A minibinder against a Spirosoma response regulator

The target is a response regulator from Spirosoma, possibly a single domain of that protein.

Target sequence: MSLNPTSGPRFPILLVEDDLAIIDIIQRATRACFPEADIIAISTFEEAVVYLYNLEGKGPRLLLLDVFLAGGQTGLDFLQLLKAHPLGKLLPAIVLSQSARHVKDAYQLGAAAYFTKPFSFPDWKQFMLDLRLFWYETATLPQTYFERQQELLHG

Starting binder sequence: SIEELLEKLKEIIKNIENYTLEDILEKAKEVKKYKDKPEFTIGVWAIGYLLSHFEDQEEIVEILLIFHQ

Computed backbone of the complex, before any changes:
């Protein structure tokens, strides 16, 4: 018995978010409304930096980024570092926040969009459906290929 | 209609080299008119995607800020 595993290409989404309940909601909404997506959830600035500099091969196609992270550094600090990266700067970044106070800063750092976090599970499902309709089905995103250019970090 | 606008944005995406930041600003103003419609989010993402192909960061930021006025 052979299985046919393909129903459509995978769409890796990097999620930088420290609220485990929000991560769980996004993962559930993704399974329901954007099944081609693979959520790569990272909850700290330090883990996000390690992820970026240790990527090999195809990277994520989209970044969902919370402005506030636990600890001393923020999601915007990560965005700044990402946009200085020669391949990371090609990754579209959607910033999610509970307020509009950092909108201009986020755009100045290269965010593609800035939205208020949805309040309910149905709204998260609609958000993921809209992500699929635009970013998966409509936009032509460059394939980024990460190499071990950062071997200096490892010696 | 919003559907016509979204189809136009898709055409612009395919032919971005033929459009200017002023053209994109015009479309962003059209998208803003649909702020209370479900399709507004997709319009905002389309504008952000188009703007990623340009380099004048001050103008890009000003265009994106219209969605928050």
């Amino acid at each position: 018995m052979s299985l046919n595993p393909t129903s459509g290409p995978r769409f890796p989404i990097l999620l930088v978010e420290d609220d485990l309940a929000i991560i769980d909601i996004i993962q559930r909404a993704t399974r329901a409304c954007f099944p081609e997506a693979d959520i790569i959830a990272i909850s700290t600035f330090e883990e996000a930096v390690v992820y970026l500099y240790n990527l090999e091969g195809k990277g994520p196609r989209l970044l969902l980024l919370d402005v506030f992270l636990a600890g001393g550094q923020t999601g915007l600090d990560f965005l700044q570092l990402l946009k200085a990266h020669p391949l990371g700067k090609l990754l579209p970044a959607i910033v999610l926040s509970q307020s509009a106070r950092h909108v201009k800063d986020a755009y100045q750092l290269g965010a593609a969009a800035y939205f208020t976090k949805p309040f309910s599970f149905p709204d998260w499902k609609q958000f993921m459906l809209d992500l699929r309709l635009f970013w998966y089905e409509t936009a032509t995103l460059p394939q980024t290929y990460f190499e071990r250019q950062q071997e200096l970090l490892h010696g | 209609s919003i559907e016509e606008l979204l189809e136009k944005l898709k055409e612009i995406i395919k032919n971005i080299e033929n459009y200017t930041l002023e053209d994109i600003l015009e479309k962003a103003k059209e998208v803003k008119k649909y702020k209370d419609k479900p399709e507004f989010t997709i319009g905002v993402w389309a504008i952000g995607y188009l703007l990623s192909h340009f380099e004048d960061q001050e103008e890009i930021v000003e265009i994106l800020l219209i969605f928050h006025q």

All structures and binding effects described here are predicted by computation, and none is a laboratory measurement.

Trial 1 makes the swap Val44Ala in the starting binder, which is the first reference, and is predicted to bind worse. Val44, on the binder's third helix, rests against the target's strand residue Phe115. With alanine there, no reliable bound arrangement emerges. Trimming two methyl groups plausibly leaves the aromatic ring poorly covered, and valine stays.

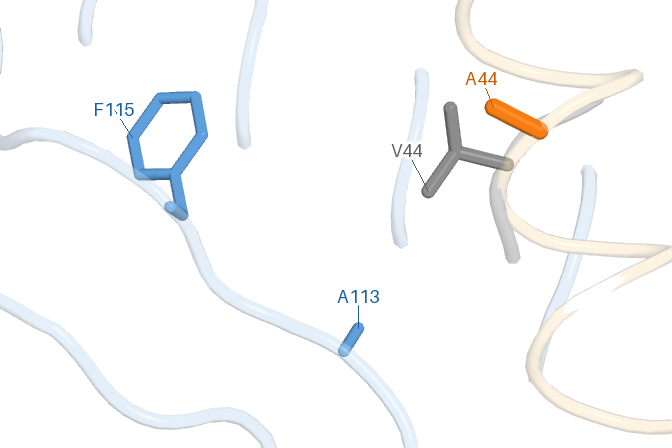
Val44Ala beside target Ala113 and Phe115, with the old side chain in gray, the new one in orange and target residues in blue. In every panel, a dashed line is a polar contact in that particular model; a bond that most other predictions lack is treated as absent in the text.

Trial 2 combines Thr41Ser, Tyr49His and Leu65Lys, and the calculation disfavors it. In the reference, binder Thr41 touches target Phe115, and binder Leu65 lies against target Lys104 and Tyr107. The binder's Tyr49 reaches across the target's Phe134, Trp135 and the loop from Ala139 to Leu141, hydrogen bonding to the Thr140 backbone. Each swap reduces nonpolar surface or adds charge, but the variant cannot be placed with confidence and no single cause stands out.

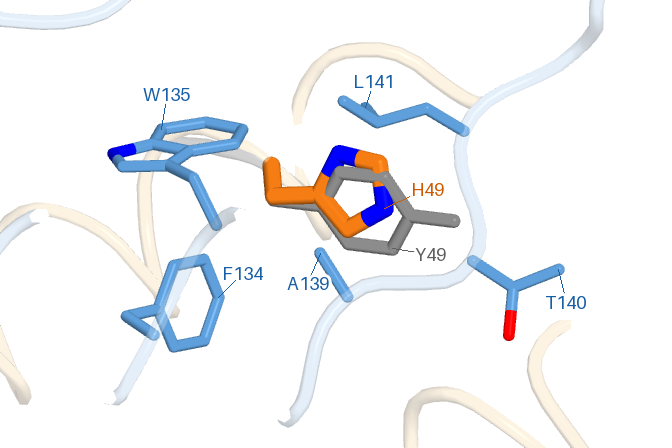
Tyr49His, with the variant overlaid on the earlier design's pose, near target Phe134, Trp135, Ala139, Thr140 and Leu141.

In trial 3, Gln57Arg, the modelled interface improves greatly. Gln57, on the binder's fourth helix, has no lasting contact with the target, whereas arginine hydrogen bonds to the backbone of target Tyr107. Its longer side chain, tipped with hydrogen bond donors, probably anchors this edge of the interface, even though binder Ile13 loses touch with target Phe134. This design becomes the reference.

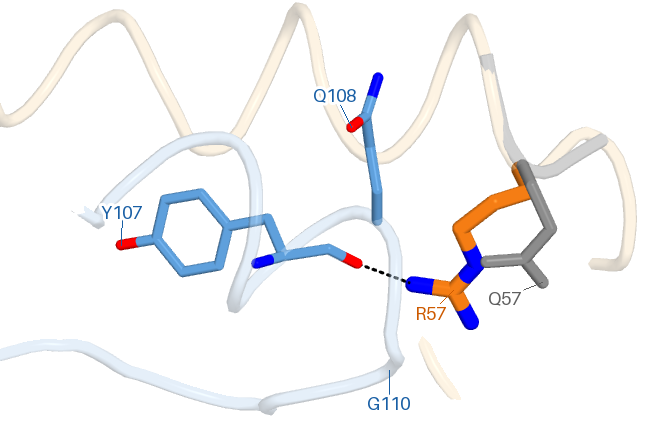
Gln57Arg with target Tyr107, Gln108 and Gly110.

Trial 4 brings together Ala46Ile, Val61Glu and His68Trp and is predicted to be severely damaging. Binder Ala46 sits against target Phe134, and binder Val61 against target Tyr107 and Gln108. The binder's His68 fits among the target's Val103, Tyr107 and Tyr114, with a hydrogen bond to Tyr107. The variant yields no dependable complex. Crowding at 46 or 68 and a charge at the nonpolar position 61 are all possible causes, and the swaps are dropped.

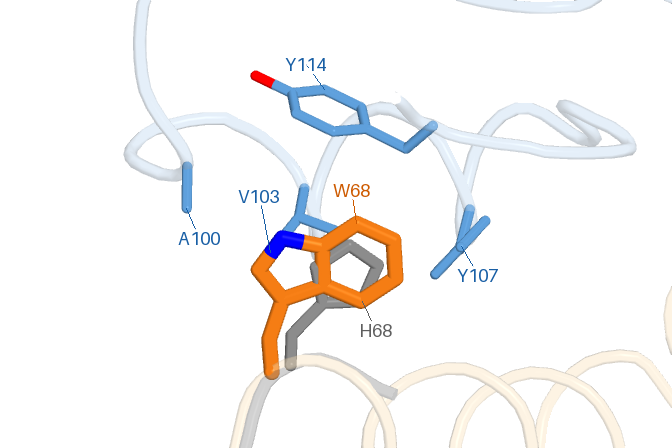
His68Trp among target Ala100, Val103, Tyr107 and Tyr114.

With Ile42Thr, Ala46Leu and Tyr49Ser, trial 5 is computed to be strongly unfavorable. Binder Ile42 lies along target Asp130, Leu133 and Phe134, while threonine only grazes the latter two. Leu46 still meets target Phe134, but Ser49 gives up the tyrosine's packing and its backbone hydrogen bond. The binder shifts, and its Val44 leaves target Phe115. Shrinking two well-packed side chains is a likely cost, although the bulkier residue at 46 could also contribute.

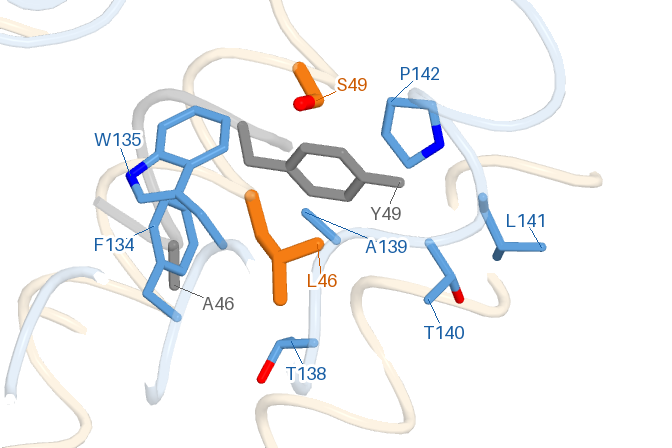
Tyr49Ser and Ala46Leu near target Phe134, Trp135 and the stretch from Thr138 to Pro142.

Trial 6 introduces Lys8Glu, Trp45Phe and Glu59Lys, and is predicted to bind much better. Binder positions 8 and 59 make no regular target contact before or after. Position 45 occupies a largely hydrophobic pocket lined by target Ile94, Phe115, Phe127, Asp130, Leu131, Phe134 and Trp135, and phenylalanine reaches all of these just as tryptophan does. Binder Ile13 regains target Phe134, and binder Thr41 picks up target Asp130. The smaller ring may let the helix seat more comfortably, though this trial alone cannot apportion the credit. All three swaps pass into the new reference.

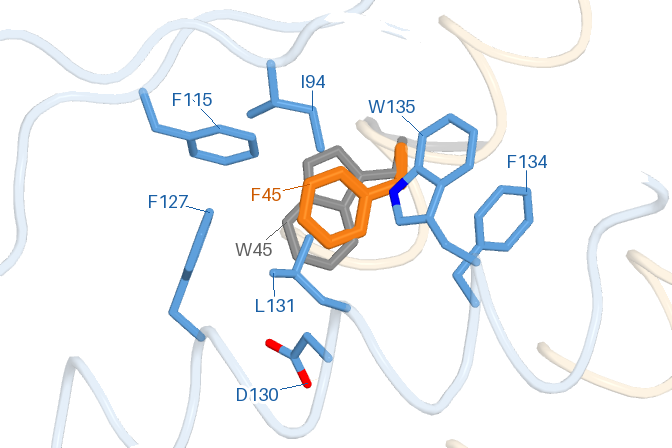
Trp45Phe amid target Ile94, Phe115, Phe127, Asp130, Leu131, Phe134 and Trp135.

Trial 7 is the single swap Gly48Lys, and the modelled interface deteriorates sharply. Gly48, on the binder's third helix, just brushes target Ala112, and with lysine no credible binding pose is found. Glycine probably allows a close approach that leaves no room for a long, charged side chain.

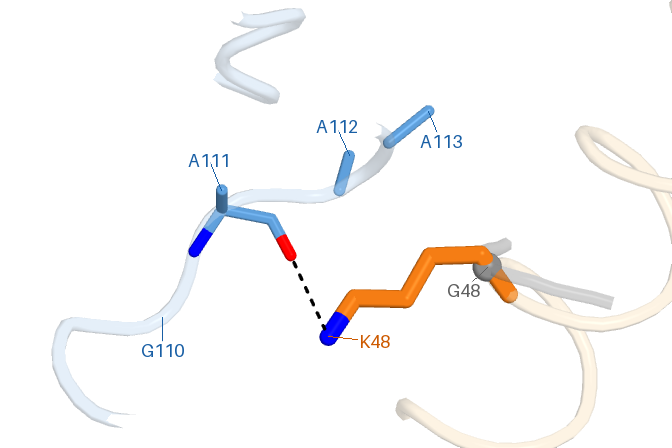
Gly48Lys facing target Gly110, Ala111, Ala112 and Ala113.

The calculation heavily disfavors trial 8, which consists of Thr41Met, Tyr49Val and Val61Leu. Binder Met41 keeps the threonine's partners, and Leu61 adds target Lys104 to those of valine. Val49 still touches target Phe134 and Trp135 but falls short of Ala139 and Thr140, so the backbone hydrogen bond disappears. That loss is the most visible suspect, since valine has neither tyrosine's reach nor its hydroxyl, but it is not tested in isolation.

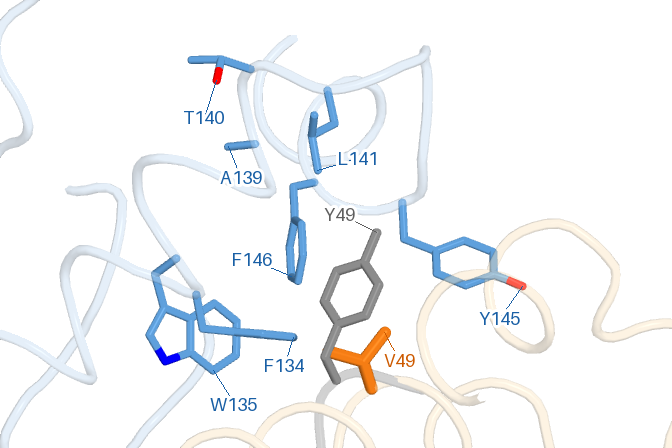
Tyr49Val with target Phe134, Trp135, Ala139, Thr140, Leu141, Tyr145 and Phe146.

Trial 9, Ile42Arg, is predicted to be tolerated, with essentially no change. Arginine keeps the isoleucine's contacts with target Asp130 and Leu133 and forms a salt bridge to Asp130, but no longer touches Phe134. On the binder's first helix, Leu6, Leu9 and Ile13 also lose their contacts with target Leu133, Phe134 and Thr138, respectively. The ion pair seems to offset the lost packing without exceeding it, and the reference keeps Ile42.

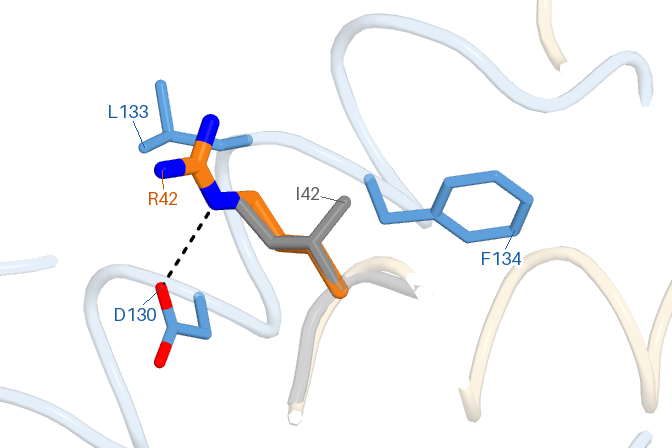
Ile42Arg beside target Asp130, Leu133 and Phe134.

Trial 10 joins Ile42Arg with Phe45Glu and Leu64Met, and is computed to be unfavorable. Binder Arg42 again pairs with target Asp130, and Met64 lies on target Tyr107 as leucine does. Glu45 retains only Phe115, Phe134 and Trp135 of the target pocket. Since Ile42Arg alone is neutral, suspicion falls on the other swaps, particularly a carboxylate entering nonpolar surroundings with no hydrogen bond partner evident.

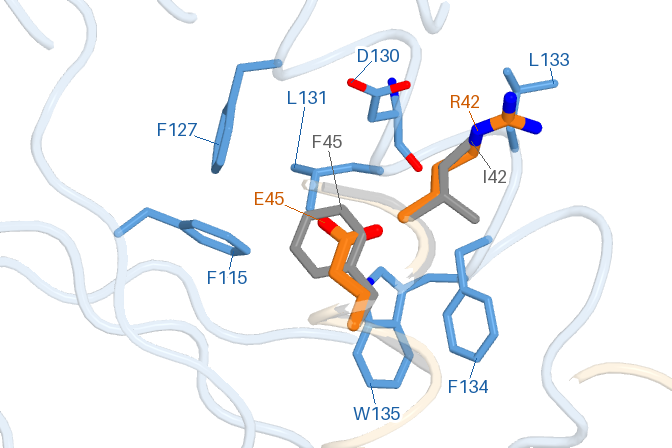
Phe45Glu and Ile42Arg near target Phe115, Phe127, Asp130, Leu131, Leu133, Phe134 and Trp135.

In trial 11, Phe45Trp restores the starting residue and is predicted to bind much worse. Tryptophan touches the same pocket residues as phenylalanine, while the binder's first helix sheds the contacts it also loses in the neutral trial 9. The contacts therefore do not explain the size of the effect, though the larger ring may fit less well. Because binder Glu8 and Lys59 remain, this comparison supports Trp45Phe as a major source of the gain in trial 6.

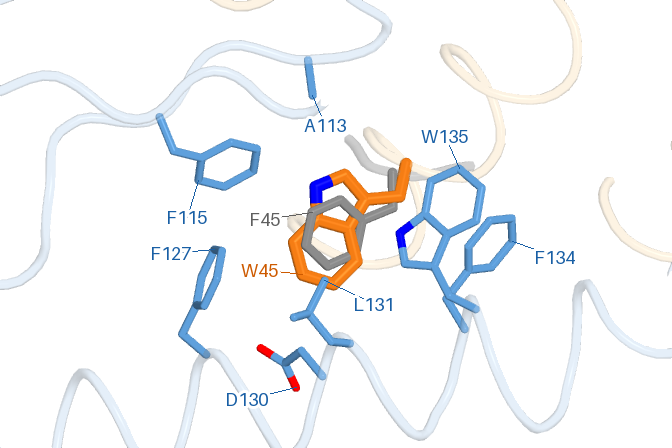
Phe45Trp with target Ala113, Phe115, Phe127, Asp130, Leu131, Phe134 and Trp135.

Trial 12 makes the swap Val61Ile, and the modelled interface is about as good as before. Both side chains rest on target Tyr107 and Gln108. Binder Tyr49 gains target Leu141, while binder Arg57 loses the contact it has with target Gln108 in the reference. There appears to be room for an extra carbon but no reward for it, so valine is retained.

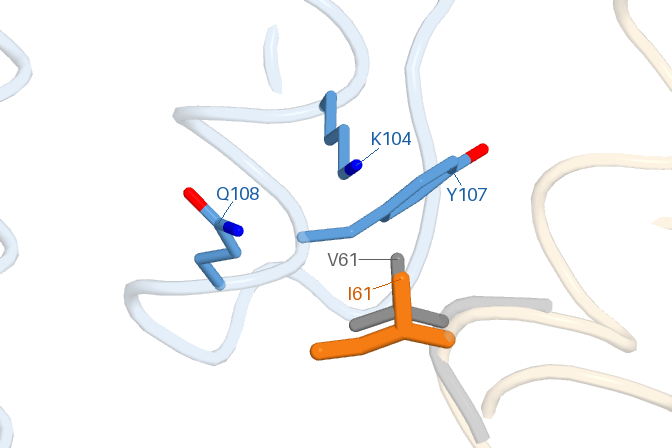
Val61Ile next to target Lys104, Tyr107 and Gln108.

Leu6Thr, Lys10Phe and Leu65Arg make up trial 13, which is predicted to be highly damaging. On the binder's first helix, Thr6 loses the leucine's contact with target Leu133, while Phe10 keeps target Thr138 and adds Phe134. Binder Arg65 still lies against target Lys104 and Tyr107, but now holds a positive charge close to that lysine. Repulsion is a reasonable inference, although the first-helix swaps may share the blame.

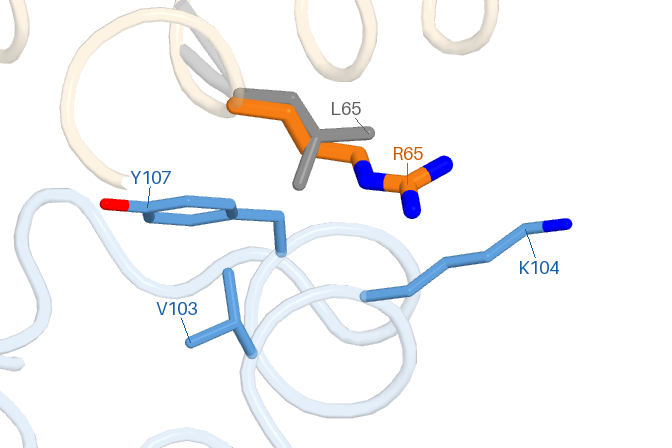
Leu65Arg with target Val103, Lys104 and Tyr107.

Trial 14, Val44Trp, is disfavored by the calculation. Valine touches only target Phe115, whereas tryptophan spreads along the strand over Ala113, Tyr114 and Phe115. Binder Leu6, Leu9 and Ile13 each lose a contact, so the bulk may alter how the binder sits. Together with the alanine result, this suggests that position 44 needs a side chain of modest size, and that touching more of the target is not in itself a benefit.

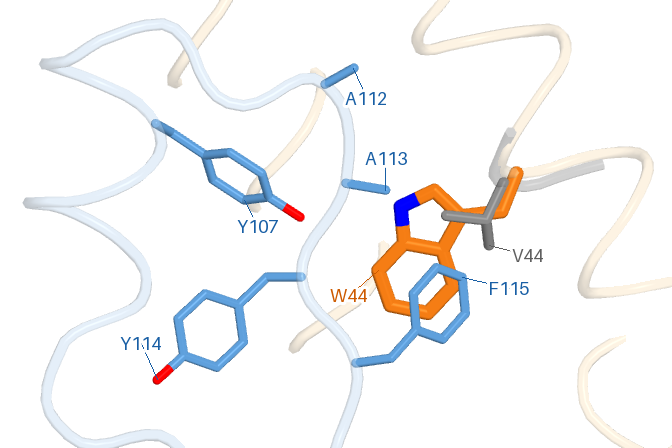
Val44Trp beside target Tyr107, Ala112, Ala113, Tyr114 and Phe115.

For trial 15, with Val44Met, Phe45Asn and Leu64Ile, the modelled interface deteriorates markedly. Binder Met44 and Ile64 keep their predecessors' partners, target Phe115 and Tyr107. Asn45 hydrogen bonds to target Trp135 but no longer reaches Ile94, Phe127, Asp130 or Leu131, and binder Ile42, Arg57 and Leu65 each lose a contact too. An underfilled pocket could account for much of this, though the other swaps cannot be cleared.

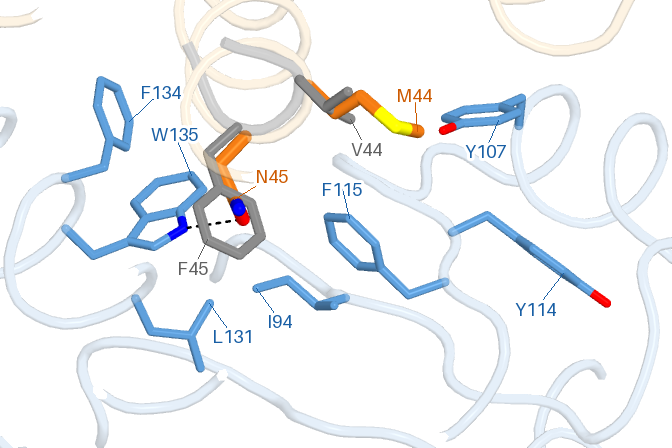
Phe45Asn and Val44Met among target Ile94, Tyr107, Tyr114, Phe115, Leu131, Phe134 and Trp135.

Trial 16 combines Phe45Glu, Ser52Ala and Leu64Lys, and is predicted to bind about as well as the reference. Here Glu45 touches target Ile94, Phe115, Leu131 and Trp135 and, unlike in trial 10, hydrogen bonds to Trp135. Binder position 52 has no consistent contact either way. Lys64 keeps the leucine's contact with target Tyr107, adds Ala112 and hydrogen bonds to the Ala111 backbone. These polar interactions may compensate for the missing ring, so the cost of a charge at 45 seems to depend on context. The reference is unchanged.

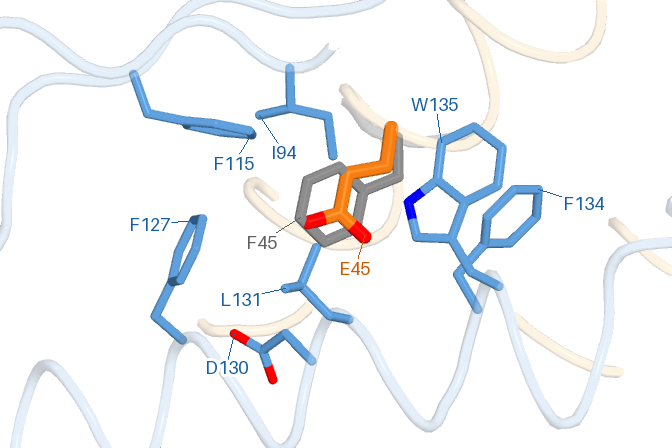
Phe45Glu within target Ile94, Phe115, Phe127, Asp130, Leu131, Phe134 and Trp135.

Trial 17 tests Leu64Ile alone and is computed to be unfavorable. Either residue packs against target Tyr107, and the small losses on the binder's first helix do not clearly explain the result. Isoleucine branches closer to the backbone, which may suit this helical position less well. The swap could therefore also contribute to the outcome of trial 15.

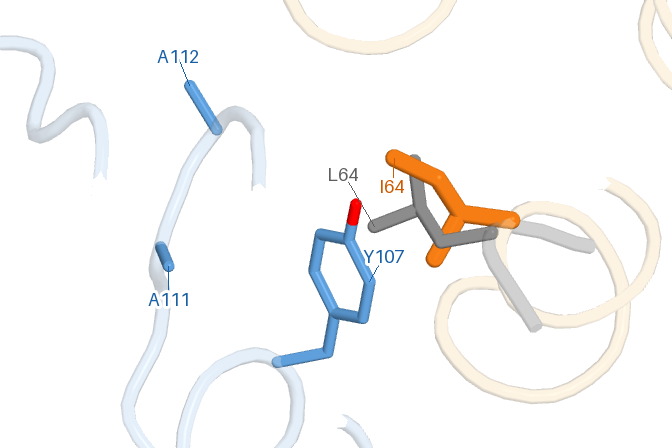
Leu64Ile near target Tyr107, Ala111 and Ala112.

In trial 18, Phe45Val is predicted to bind far worse. Valine keeps target Ile94, Phe115 and Phe134 but loses Phe127, Asp130, Leu131 and Trp135, and binder Tyr49 slips off target Ala139. Nonpolar character alone is evidently insufficient: this short side chain probably leaves a void, with no hydrogen bond to compensate.

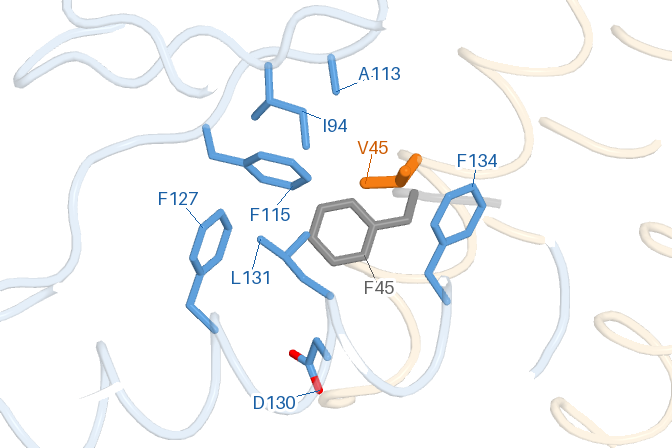
Phe45Val with target Ile94, Ala113, Phe115, Phe127, Asp130, Leu131 and Phe134.

The best design overall is the one from trial 6, carrying Lys8Glu, Trp45Phe, Gln57Arg and Glu59Lys. Its interface is modelled with confidence, and it is predicted to bind far better than the starting binder.

Final binder sequence: SIEELLEELKEIIKNIENYTLEDILEKAKEVKKYKDKPEFTIGVFAIGYLLSHFEDREKIVEILLIFHQ

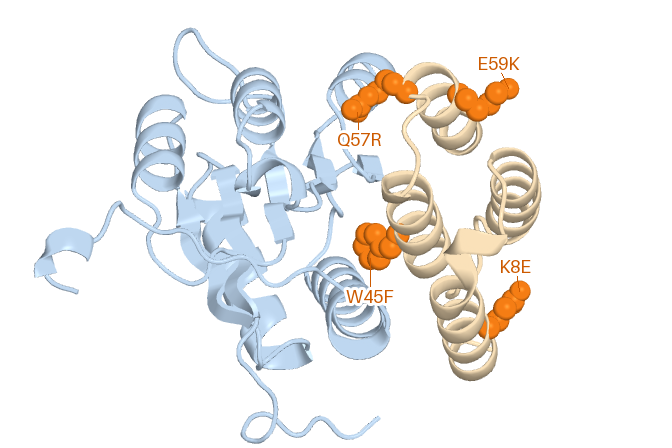
The whole final complex, with the target in pale blue, the binder in pale orange and side chains that differ from the start as orange spheres.

For this target, the predictions favor a binder whose third helix sets a well-sized side chain into the pocket around target Phe115, Phe134 and Trp135. Phenylalanine at binder position 45 does much better than tryptophan or valine, and glutamate matches it only in one combination with added hydrogen bonds. Around it, the calculations prefer a compact valine at 44, glycine at 48, and either isoleucine at 42 or an arginine paired with target Asp130. Tyr49, which reaches the target's Thr140 backbone, looks worth keeping, although its replacements all come with other swaps.

On the binder's fourth helix, the predictions favor arginine at 57, within reach of target Tyr107 and Gln108, valine or isoleucine at 61, and leucine over isoleucine at 64. Leu65 and His68 complete the cover of target Tyr107, while the first helix adds peripheral packing on target Leu133, Phe134 and Thr138. The changes to avoid, as computed, are overfilling or underfilling positions 44 and 45, placing a long side chain at 48 and, less certainly, shortening Tyr49 or bringing a positive charge up to target Lys104.